The starting design was a 65-residue minibinder that lay against its target mainly through its second and third helices. That target was a bacterial Gp5/Type VI secretion system Vgr protein OB-fold domain-containing protein. The structures and binding effects described here all came from computational prediction, and none was measured.

Target sequence: MDRLSEIERLVRNRYFGKYRGKVIDNNDSTQRGRLQVAVPAVLESLNLWAMPCVPYAGPSVGFYSLPPVGAGVWVEFEGGDPSFPVWVGCFWGDGDLPEEATSPDVHLLRTTQGLISIDDGSGDMLLQNQNQASVTLAQDVTTVGGQAKQTVGSAGVVSESGAGGKVEVAGPGVKVNSGAFEVM

Starting binder sequence: NVFLEFFRENGKTSLSEEELALLLANFQAQNGLKEPDEFTDEDWEQFFKDYGFSPEDYEEFRKFR

The predicted pose of the binder on its target:
Amino acid sequence: MDRLSEIERLVRNRYFGKYRGKVIDNNDSTQRGRLQVAVPAVLESLNLWAMPCVPYAGPSVGFYSLPPVGAGVWVEFEGGDPSFPVWVGCFWGDGDLPEEATSPDVHLLRTTQGLISIDDGSGDMLLQNQNQASVTLAQDVTTVGGQAKQTVGSAGVVSESGAGGKVEVAGPGVKVNSGAFEVM
Amino acid sequence: NVFLEFFRENGKTSLSEEELALLLANFQAQNGLKEPDEFTDEDWEQFFKDYGFSPEDYEEFRKFR
Repeated sequence: MDRLSEIERLVRNRYFGKYRGKVIDNNDSTQRGRLQVAVPAVLESLNLWAMPCVPYAGPSVGFYSLPPVGAGVWVEFEGGDPSFPVWVGCFWGDGDLPEEATSPDVHLLRTTQGLISIDDGSGDMLLQNQNQASVTLAQDVTTVGGQAKQTVGSAGVVSESGAGGKVEVAGPGVKVNSGAFEVM
Repeated sequence: NVFLEFFRENGKTSLSEEELALLLANFQAQNGLKEPDEFTDEDWEQFFKDYGFSPEDYEEFRKFR
């Protein structure tokens, strides 16, 4: 066997580096963060379960955020072995970038129902859910739930029901309902 | 092994023996490299479920064993 034939035999059926995959199933019944992935360049029509490679993991700790079914994922194979796929990251397809990711100054985690964001352009930070309940860190800290809100800022603390009830703590004083009751 | 024999004798799949062997190898890799002759009925049922074989296929396999 010449050197070229031996090299071919050693690397035949070995798959090194990253391959594009698609999430077929993210409901891992063994609760190990596995994804079932399609990797057409390697697995043709077969779908295999891939172990996670995430930024942080250990006993009862870790970064847990599985991509949804249909998401693009990067797949590697342990030792190049196609029976040992590992999902190692994600990528967006055309039009998949979250709409809130408007510039390189925005840093966010967006799921279907929630958003955590930091905008280095404005300096604002936001935590928000699907019902528009939110905490915003801007010049003031504002918490919103339904019609009610609380603002903490340089001028003081204001709590409002959204229906007229109000407590204001400003300077040395506390006002209830715009001064209907006031303590100094 | 008994899984490959089952499909070889029953002929009910479009997958080649090499493809079936890869599915089994993937399952073994994810379950402590347990050999197929050590699989419990629960292991085999999970394997069939993980790779989209029908409940009817699993039942026929169970009878074949």

At one end of the site, the binder's Leu15, Glu19, Leu22 and Leu23 gathered around the target's Leu46. Further along helix 2, the binder's Asn26 and Gln30 hydrogen-bonded to the target's backbone, and its Ala29 rested on the target's Phe84. From helix 3, Gln46 hydrogen-bonded to the target's Ser29, Asp50 formed a salt bridge with the target's Arg34, and Tyr51 lay against the target's Leu48 and Trp49. A script chose mutations in the binder, and each mutant was built on and compared with the best design so far, the current lead.

The first mutation was Phe7Met, in helix 1, where the phenylalanine had no lasting contact with the target. The modelled interaction got much stronger, and this mutant became the current lead. Methionine did not reach the target either, although the binder's Gln46 now also leaned on the target's Thr30. A flexible side chain in place of a rigid ring may have let the helices settle differently, but the contacts alone did not explain so large a gain.

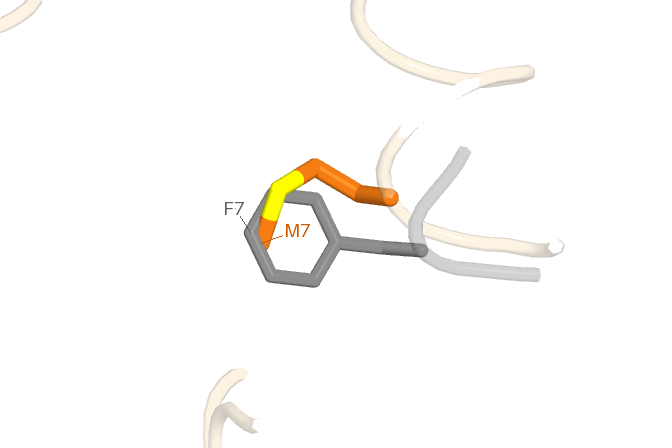
Phe7Met is shown with the old side chain in gray and the new one in orange; target residues, blue in these close-ups, are too distant to appear here. Here and below, any dashes link polar atoms that lie close in one sampled model; only those that persist from model to model count as bonds in the text.

Lys12Pro changed a loop residue that stood clear of the target. Predicted binding stayed about the same, so the lead kept its lysine. Proline also stayed out of the interface, and the loop apparently tolerated both a stiffer backbone and the loss of a positive charge.

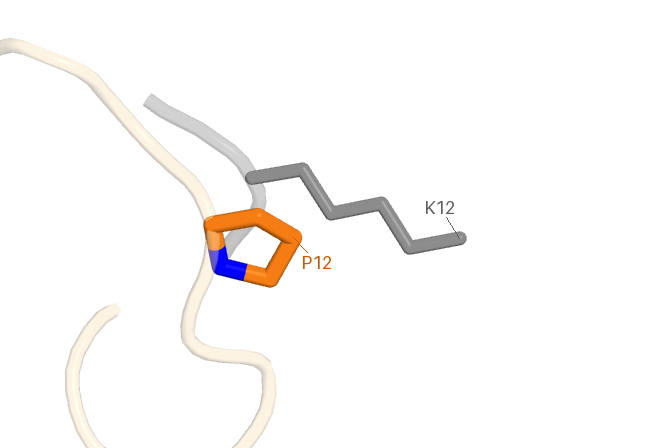
This view of Lys12Pro has no target residue near enough to draw.

Asp50Asn altered the helix 3 residue that paired with the target's Arg34, lay against its Trp49, and used its own backbone to hydrogen-bond to Gln36 and Trp49. By the model, this mutant was far less likely to bind, and it was dropped. It could not be placed on the target with confidence, so there were no new contacts to read. Asparagine has nearly the shape of aspartate but lacks its charge, which suggested that the salt bridge mattered.

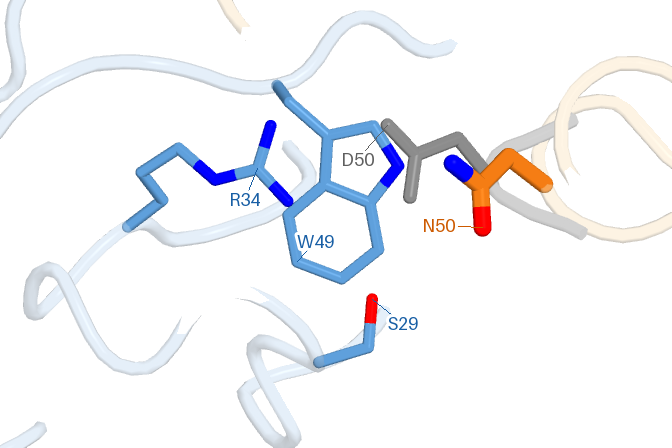
Asp50Asn appears with the target's Ser29, Arg34 and Trp49.

Next came Gln30Asp, in helix 2. In the current lead, the glutamine hydrogen-bonded to the target's Arg34 and to the backbone of Trp49, touched Trp49 and Met51, and bonded to Arg32 through its own backbone. The mutation was expected to reduce affinity sharply and was not kept. No reliable bound arrangement emerged. An acid might seem a natural partner for the nearby arginines, but a carboxylate cannot donate hydrogen bonds as an amide can, and it is costly to shield from water.

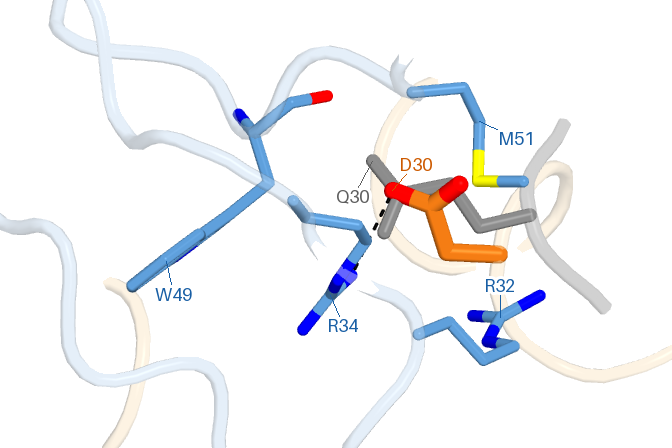
Gln30Asp is drawn beside the target's Arg32, Arg34, Trp49 and Met51.

Leu22Phe put an aromatic ring where the binder's leucine had nestled against the target's Leu46, Leu48 and Ser83. This was predicted to impair binding, and leucine stayed. The phenylalanine kept those partners and also reached the target's Leu43 and Pro82, while the binder's Glu19 no longer sat close to the target's Glu44. On paper both changes looked helpful. The likely lesson was that the ring fitted this hydrophobic patch less well, despite touching more of it.

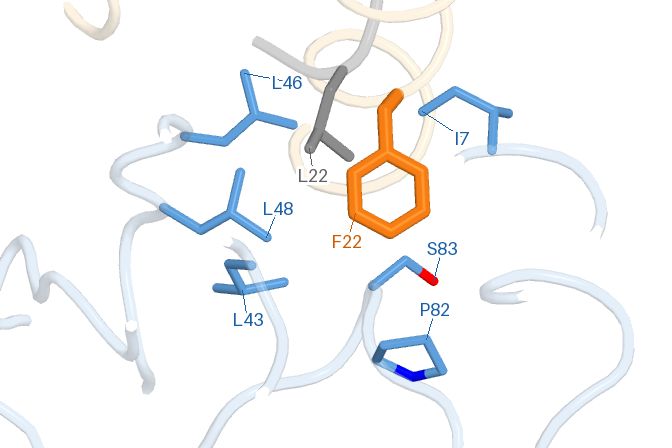
Leu22Phe is shown among the target's Ile7, Leu43, Leu46, Leu48, Pro82 and Ser83.

Gln30Asn shortened, by one methylene group, the side chain that reached the target's Arg34, Trp49 and Met51. The mutation was expected to enhance affinity, and the mutant, now carrying Phe7Met/Gln30Asn, became the current lead. Asparagine held on to the hydrogen bond with Arg34 and the one from its own backbone to Arg32, but gave up the contacts with Trp49 and Met51. Perhaps the shorter amide met Arg34 with less strain or less loss of freedom. Since aspartate of the same length had fared so poorly, the neutral amide seemed to matter along with the size.

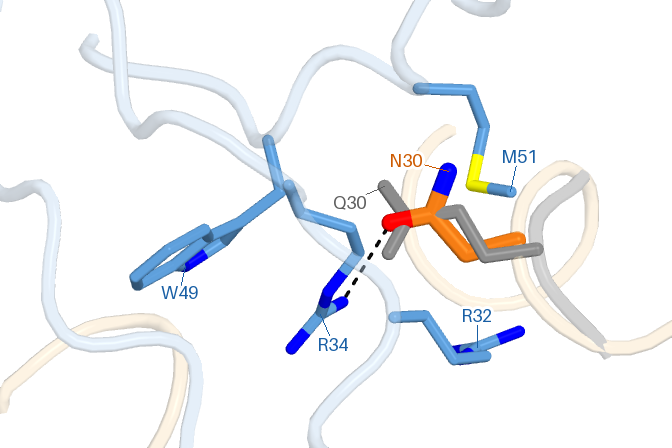
The target's Arg32, Arg34, Trp49 and Met51 surround Gln30Asn in this view.

Asn1Asp added a negative charge at the binder's amino terminus, where the asparagine made no persistent target contact. The modelled interaction was essentially unchanged, and the lead stood. Aspartate was just as uninvolved, so the new charge probably had nothing on the target to act on.

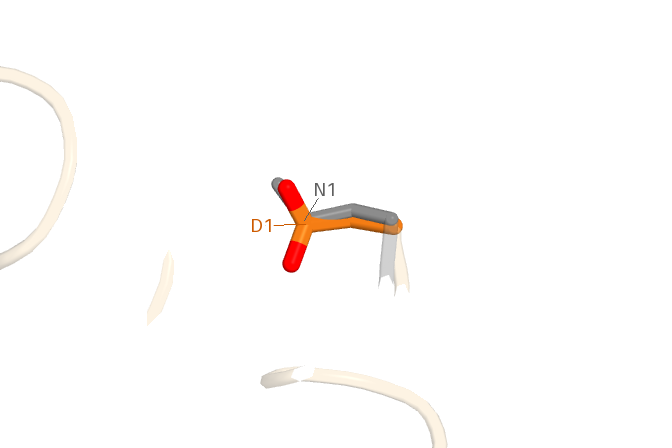
Asn1Asp is pictured alone, with no target residue in range.

In helix 4, Pro55Glu replaced another residue that did not engage the target. This mutant was about as likely to bind as the lead, by the model, and was not adopted. Glutamate found no partner across the interface. Proline and glutamate are both common near the start of a helix, which may be why either would do.

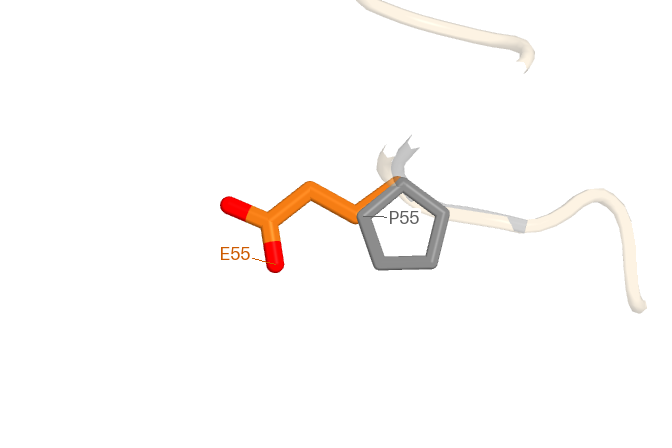
The close-up of Pro55Glu includes no target residue, as none lies nearby.

Asn30Lys exchanged the amide that hydrogen-bonded to the target's Arg34, at the position whose backbone bonded to Arg32, for a long basic side chain. Binding was predicted to be severely impaired, and Asn30 remained. The model gave no trustworthy placement for this mutant. Lysine would have brought a positive charge toward the arginines, and it cannot accept a hydrogen bond from them, so repulsion and poor fit were both plausible causes.

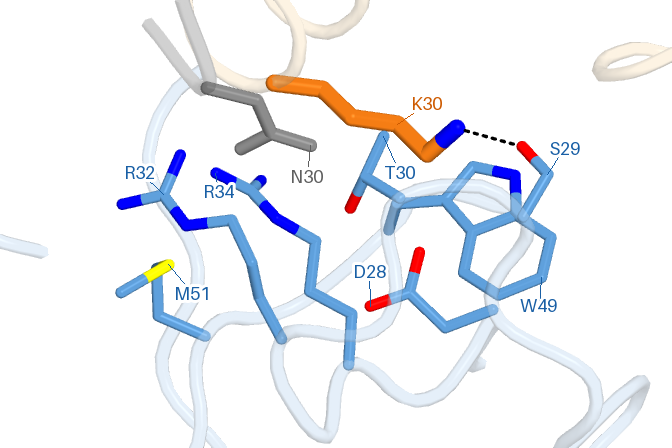
Asn30Lys is shown with the target's Asp28, Ser29, Thr30, Arg32, Arg34, Trp49 and Met51.

Asp50Leu put a hydrophobic side chain in place of the acid that bridged to the target's Arg34 and rested on its Trp49. The modelled interaction got much weaker, and the mutant was set aside. Leucine still lay on Trp49 and kept the backbone hydrogen bond to it, but the salt bridge and the bond to Gln36 were gone. The binder's Gln46 also lost its hold on the target's Ser29 and Thr30. New contacts from the binder's Leu22 to Pro82, and from its Asn30 to Arg34, did not make up for this. The charge pair probably helped to seat this whole stretch of helix 3.

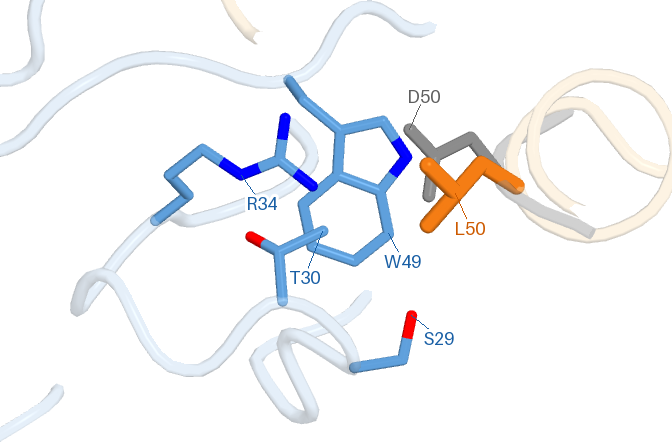
Asp50Leu sits alongside the target's Ser29, Thr30, Arg34 and Trp49.

Glu19Asp shortened a helix 2 acid that touched the target's Leu46 and lay near the like charge of its Glu44. The expected affinity hardly moved, so glutamate was retained. Aspartate still touched Leu46 and was no longer close to Glu44. Because that separation brought no clear benefit, the apparent repulsion had probably been costing little.

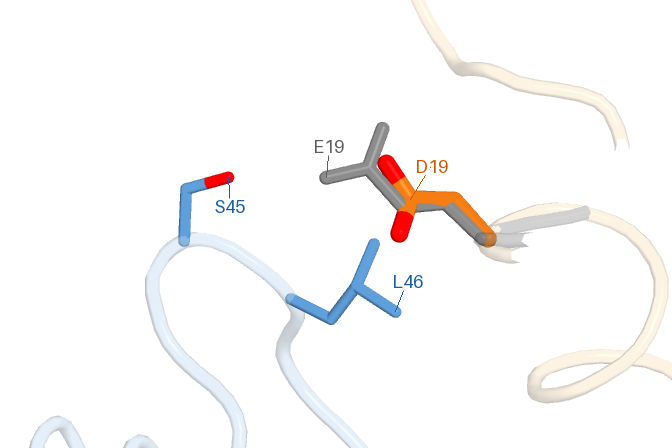
Glu19Asp is drawn next to the target's Ser45 and Leu46.

Asn31Thr changed the loop residue just after helix 2, which only grazed the target's Arg32. By the model, the mutant was less likely to bind, and it was not carried forward. Threonine had no sustained contact with the target. Losing so faint a contact seemed a thin explanation. Asparagine readily adopts the backbone angles that finish a helix, whereas the branched threonine does so less easily, and that might have disturbed the neighboring Asn30.

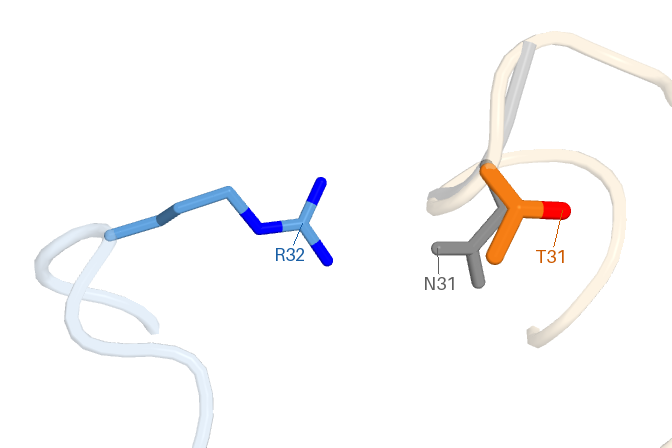
Asn31Thr appears with the target's Arg32.

Asp37Glu lengthened a loop acid that had no regular partner on the target. It was predicted to leave binding much as it was, and the lead was unchanged. Glutamate likewise stayed off the target, so the extra reach presumably had little to offer.

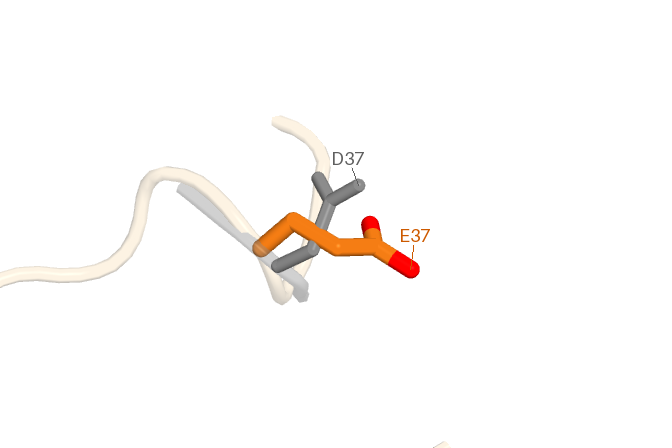
Asp37Glu is shown without target residues, none being close enough.

Asn26Leu swapped an amide for a hydrocarbon of similar size in helix 2. The asparagine had lain against the target's Leu48 and hydrogen-bonded to the backbone of its Trp49 and Ser83. A large reduction in affinity was expected, and the mutation was discarded. The model could not settle on a dependable complex. Leucine might have suited Leu48, but it could not make those hydrogen bonds and would probably have covered polar backbone groups without satisfying them.

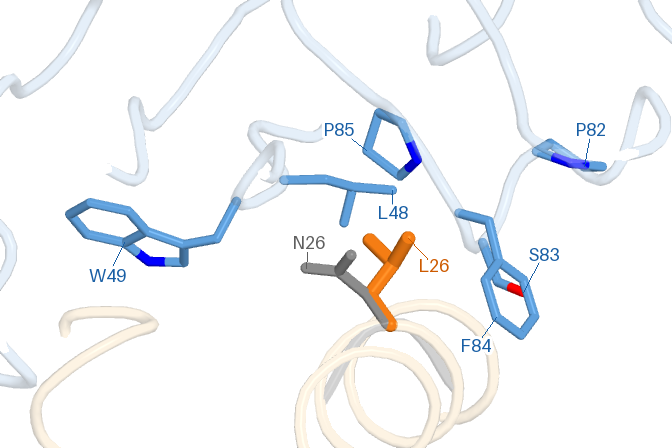
Asn26Leu is laid onto the earlier design's pose, with the target's Leu48, Trp49, Pro82, Ser83, Phe84 and Pro85.

Leu22Ile moved the branch point of the side chain that sat against the target's Leu46, Leu48 and Ser83. The modelled interaction became far weaker, so Leu22 stayed. Isoleucine touched the same residues, but the binder's Asn30 now merely rested against the target's Arg34 and no longer hydrogen-bonded to it. Branching close to the backbone may have shifted helix 2 enough to be felt two turns away. Together with the phenylalanine result, this suggested that the patch was sensitive to shape as well as hydrophobicity.

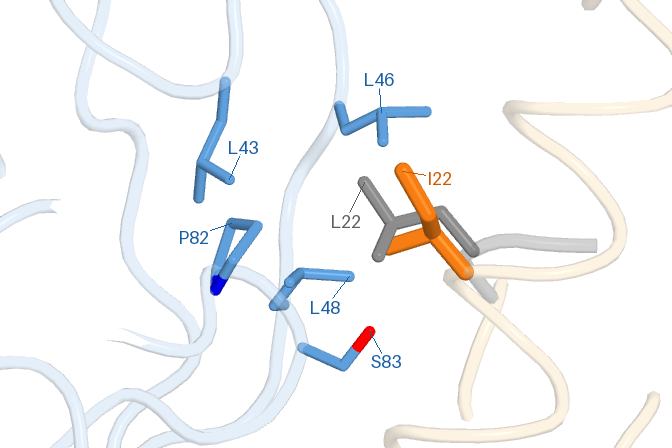
Leu22Ile is viewed against the target's Leu43, Leu46, Leu48, Pro82 and Ser83.

Asp50Tyr introduced a large aromatic side chain at the position that paired with the target's Arg34 and contacted its Trp49 and Gln36. The model rated this mutant much less likely to bind, and aspartate was kept. No convincing bound position was found. Tyrosine can stack with arginine or tryptophan, and its bulk may have got in the way here, but the simplest reading was that it lacked a negative charge, as asparagine and leucine had.

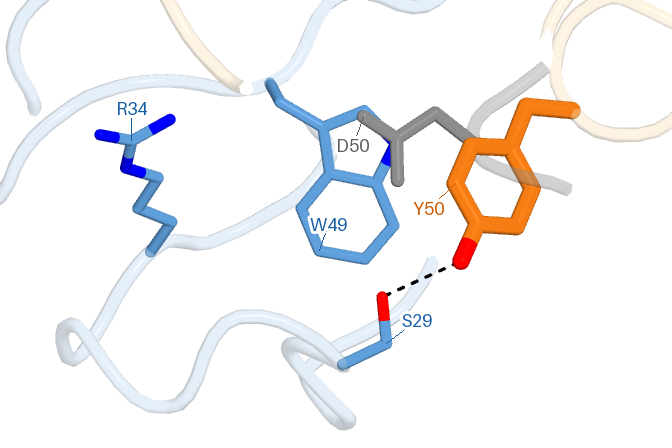
Asp50Tyr is displayed with the target's Ser29, Arg34 and Trp49.

Glu19Leu removed the charge from the residue that lay on the target's Leu46 near its Glu44. The change was predicted to impair binding greatly, and it was not taken up. Leucine still touched Leu46, and the like-charge pairing was gone, so the contacts did not account for the loss. Since aspartate had been tolerated, an acid here may have helped the binder's own fold or orientation, or simply suited a partly exposed position.

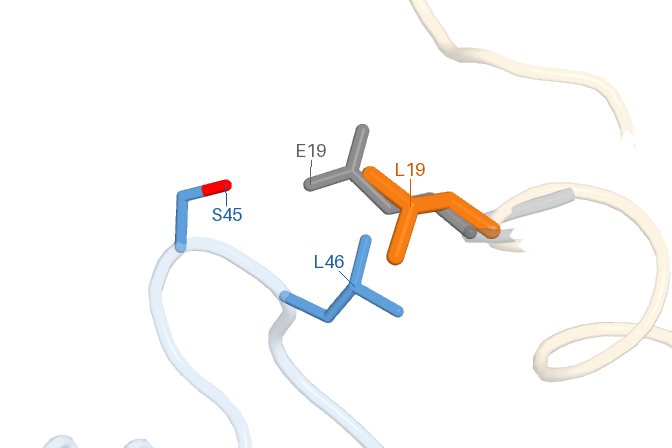
Glu19Leu is shown near the target's Ser45 and Leu46.

The best design overall was Phe7Met/Gln30Asn. It was far more likely to bind than the starting design, by the model, and its interface was predicted with confidence.

Final binder sequence: NVFLEFMRENGKTSLSEEELALLLANFQANNGLKEPDEFTDEDWEQFFKDYGFSPEDYEEFRKFR

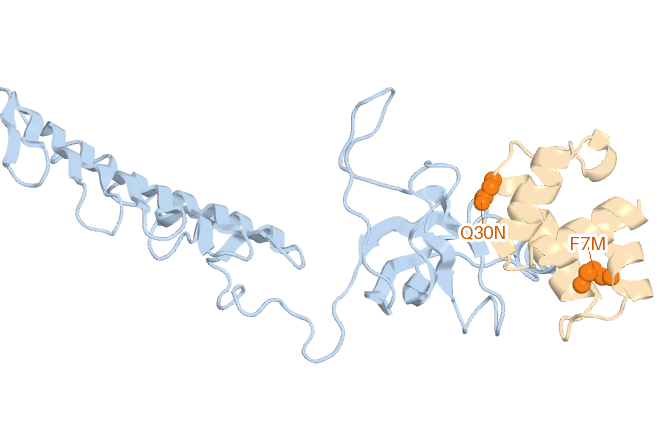
The whole final complex is shown with the target in pale blue, the binder in pale orange, and the side chains that differ from the start as orange spheres.

For this target, the predictions favored a binder with a well-fitted hydrophobic patch beside precise polar contacts. Around the target's Arg34, they favored aspartate at binder position 50 for the salt bridge, and a neutral amide at position 30, with asparagine ahead of glutamine. They favored asparagine at position 26, where it bonded to the target's backbone at Trp49 and Ser83, and leucine at position 22, against the target's Leu46 and Leu48. The binder's Leu15 and Leu23 completed that patch, its Ala29 and Leu33 covered the target's Phe84, and its Gln46, Lys49 and Tyr51 supported helix 3, though none of these was varied.

At the margins, the predictions favored an acid at binder position 19 and asparagine at 31. Away from the interface they favored methionine over phenylalanine at 7, and were indifferent to the changes tried at 1, 12, 37 and 55. What they argued for avoiding was an uncharged residue at 50, a charged one at 30, a bulkier or beta-branched one at 22, and leucine in place of the polar side chains at 19 and 26.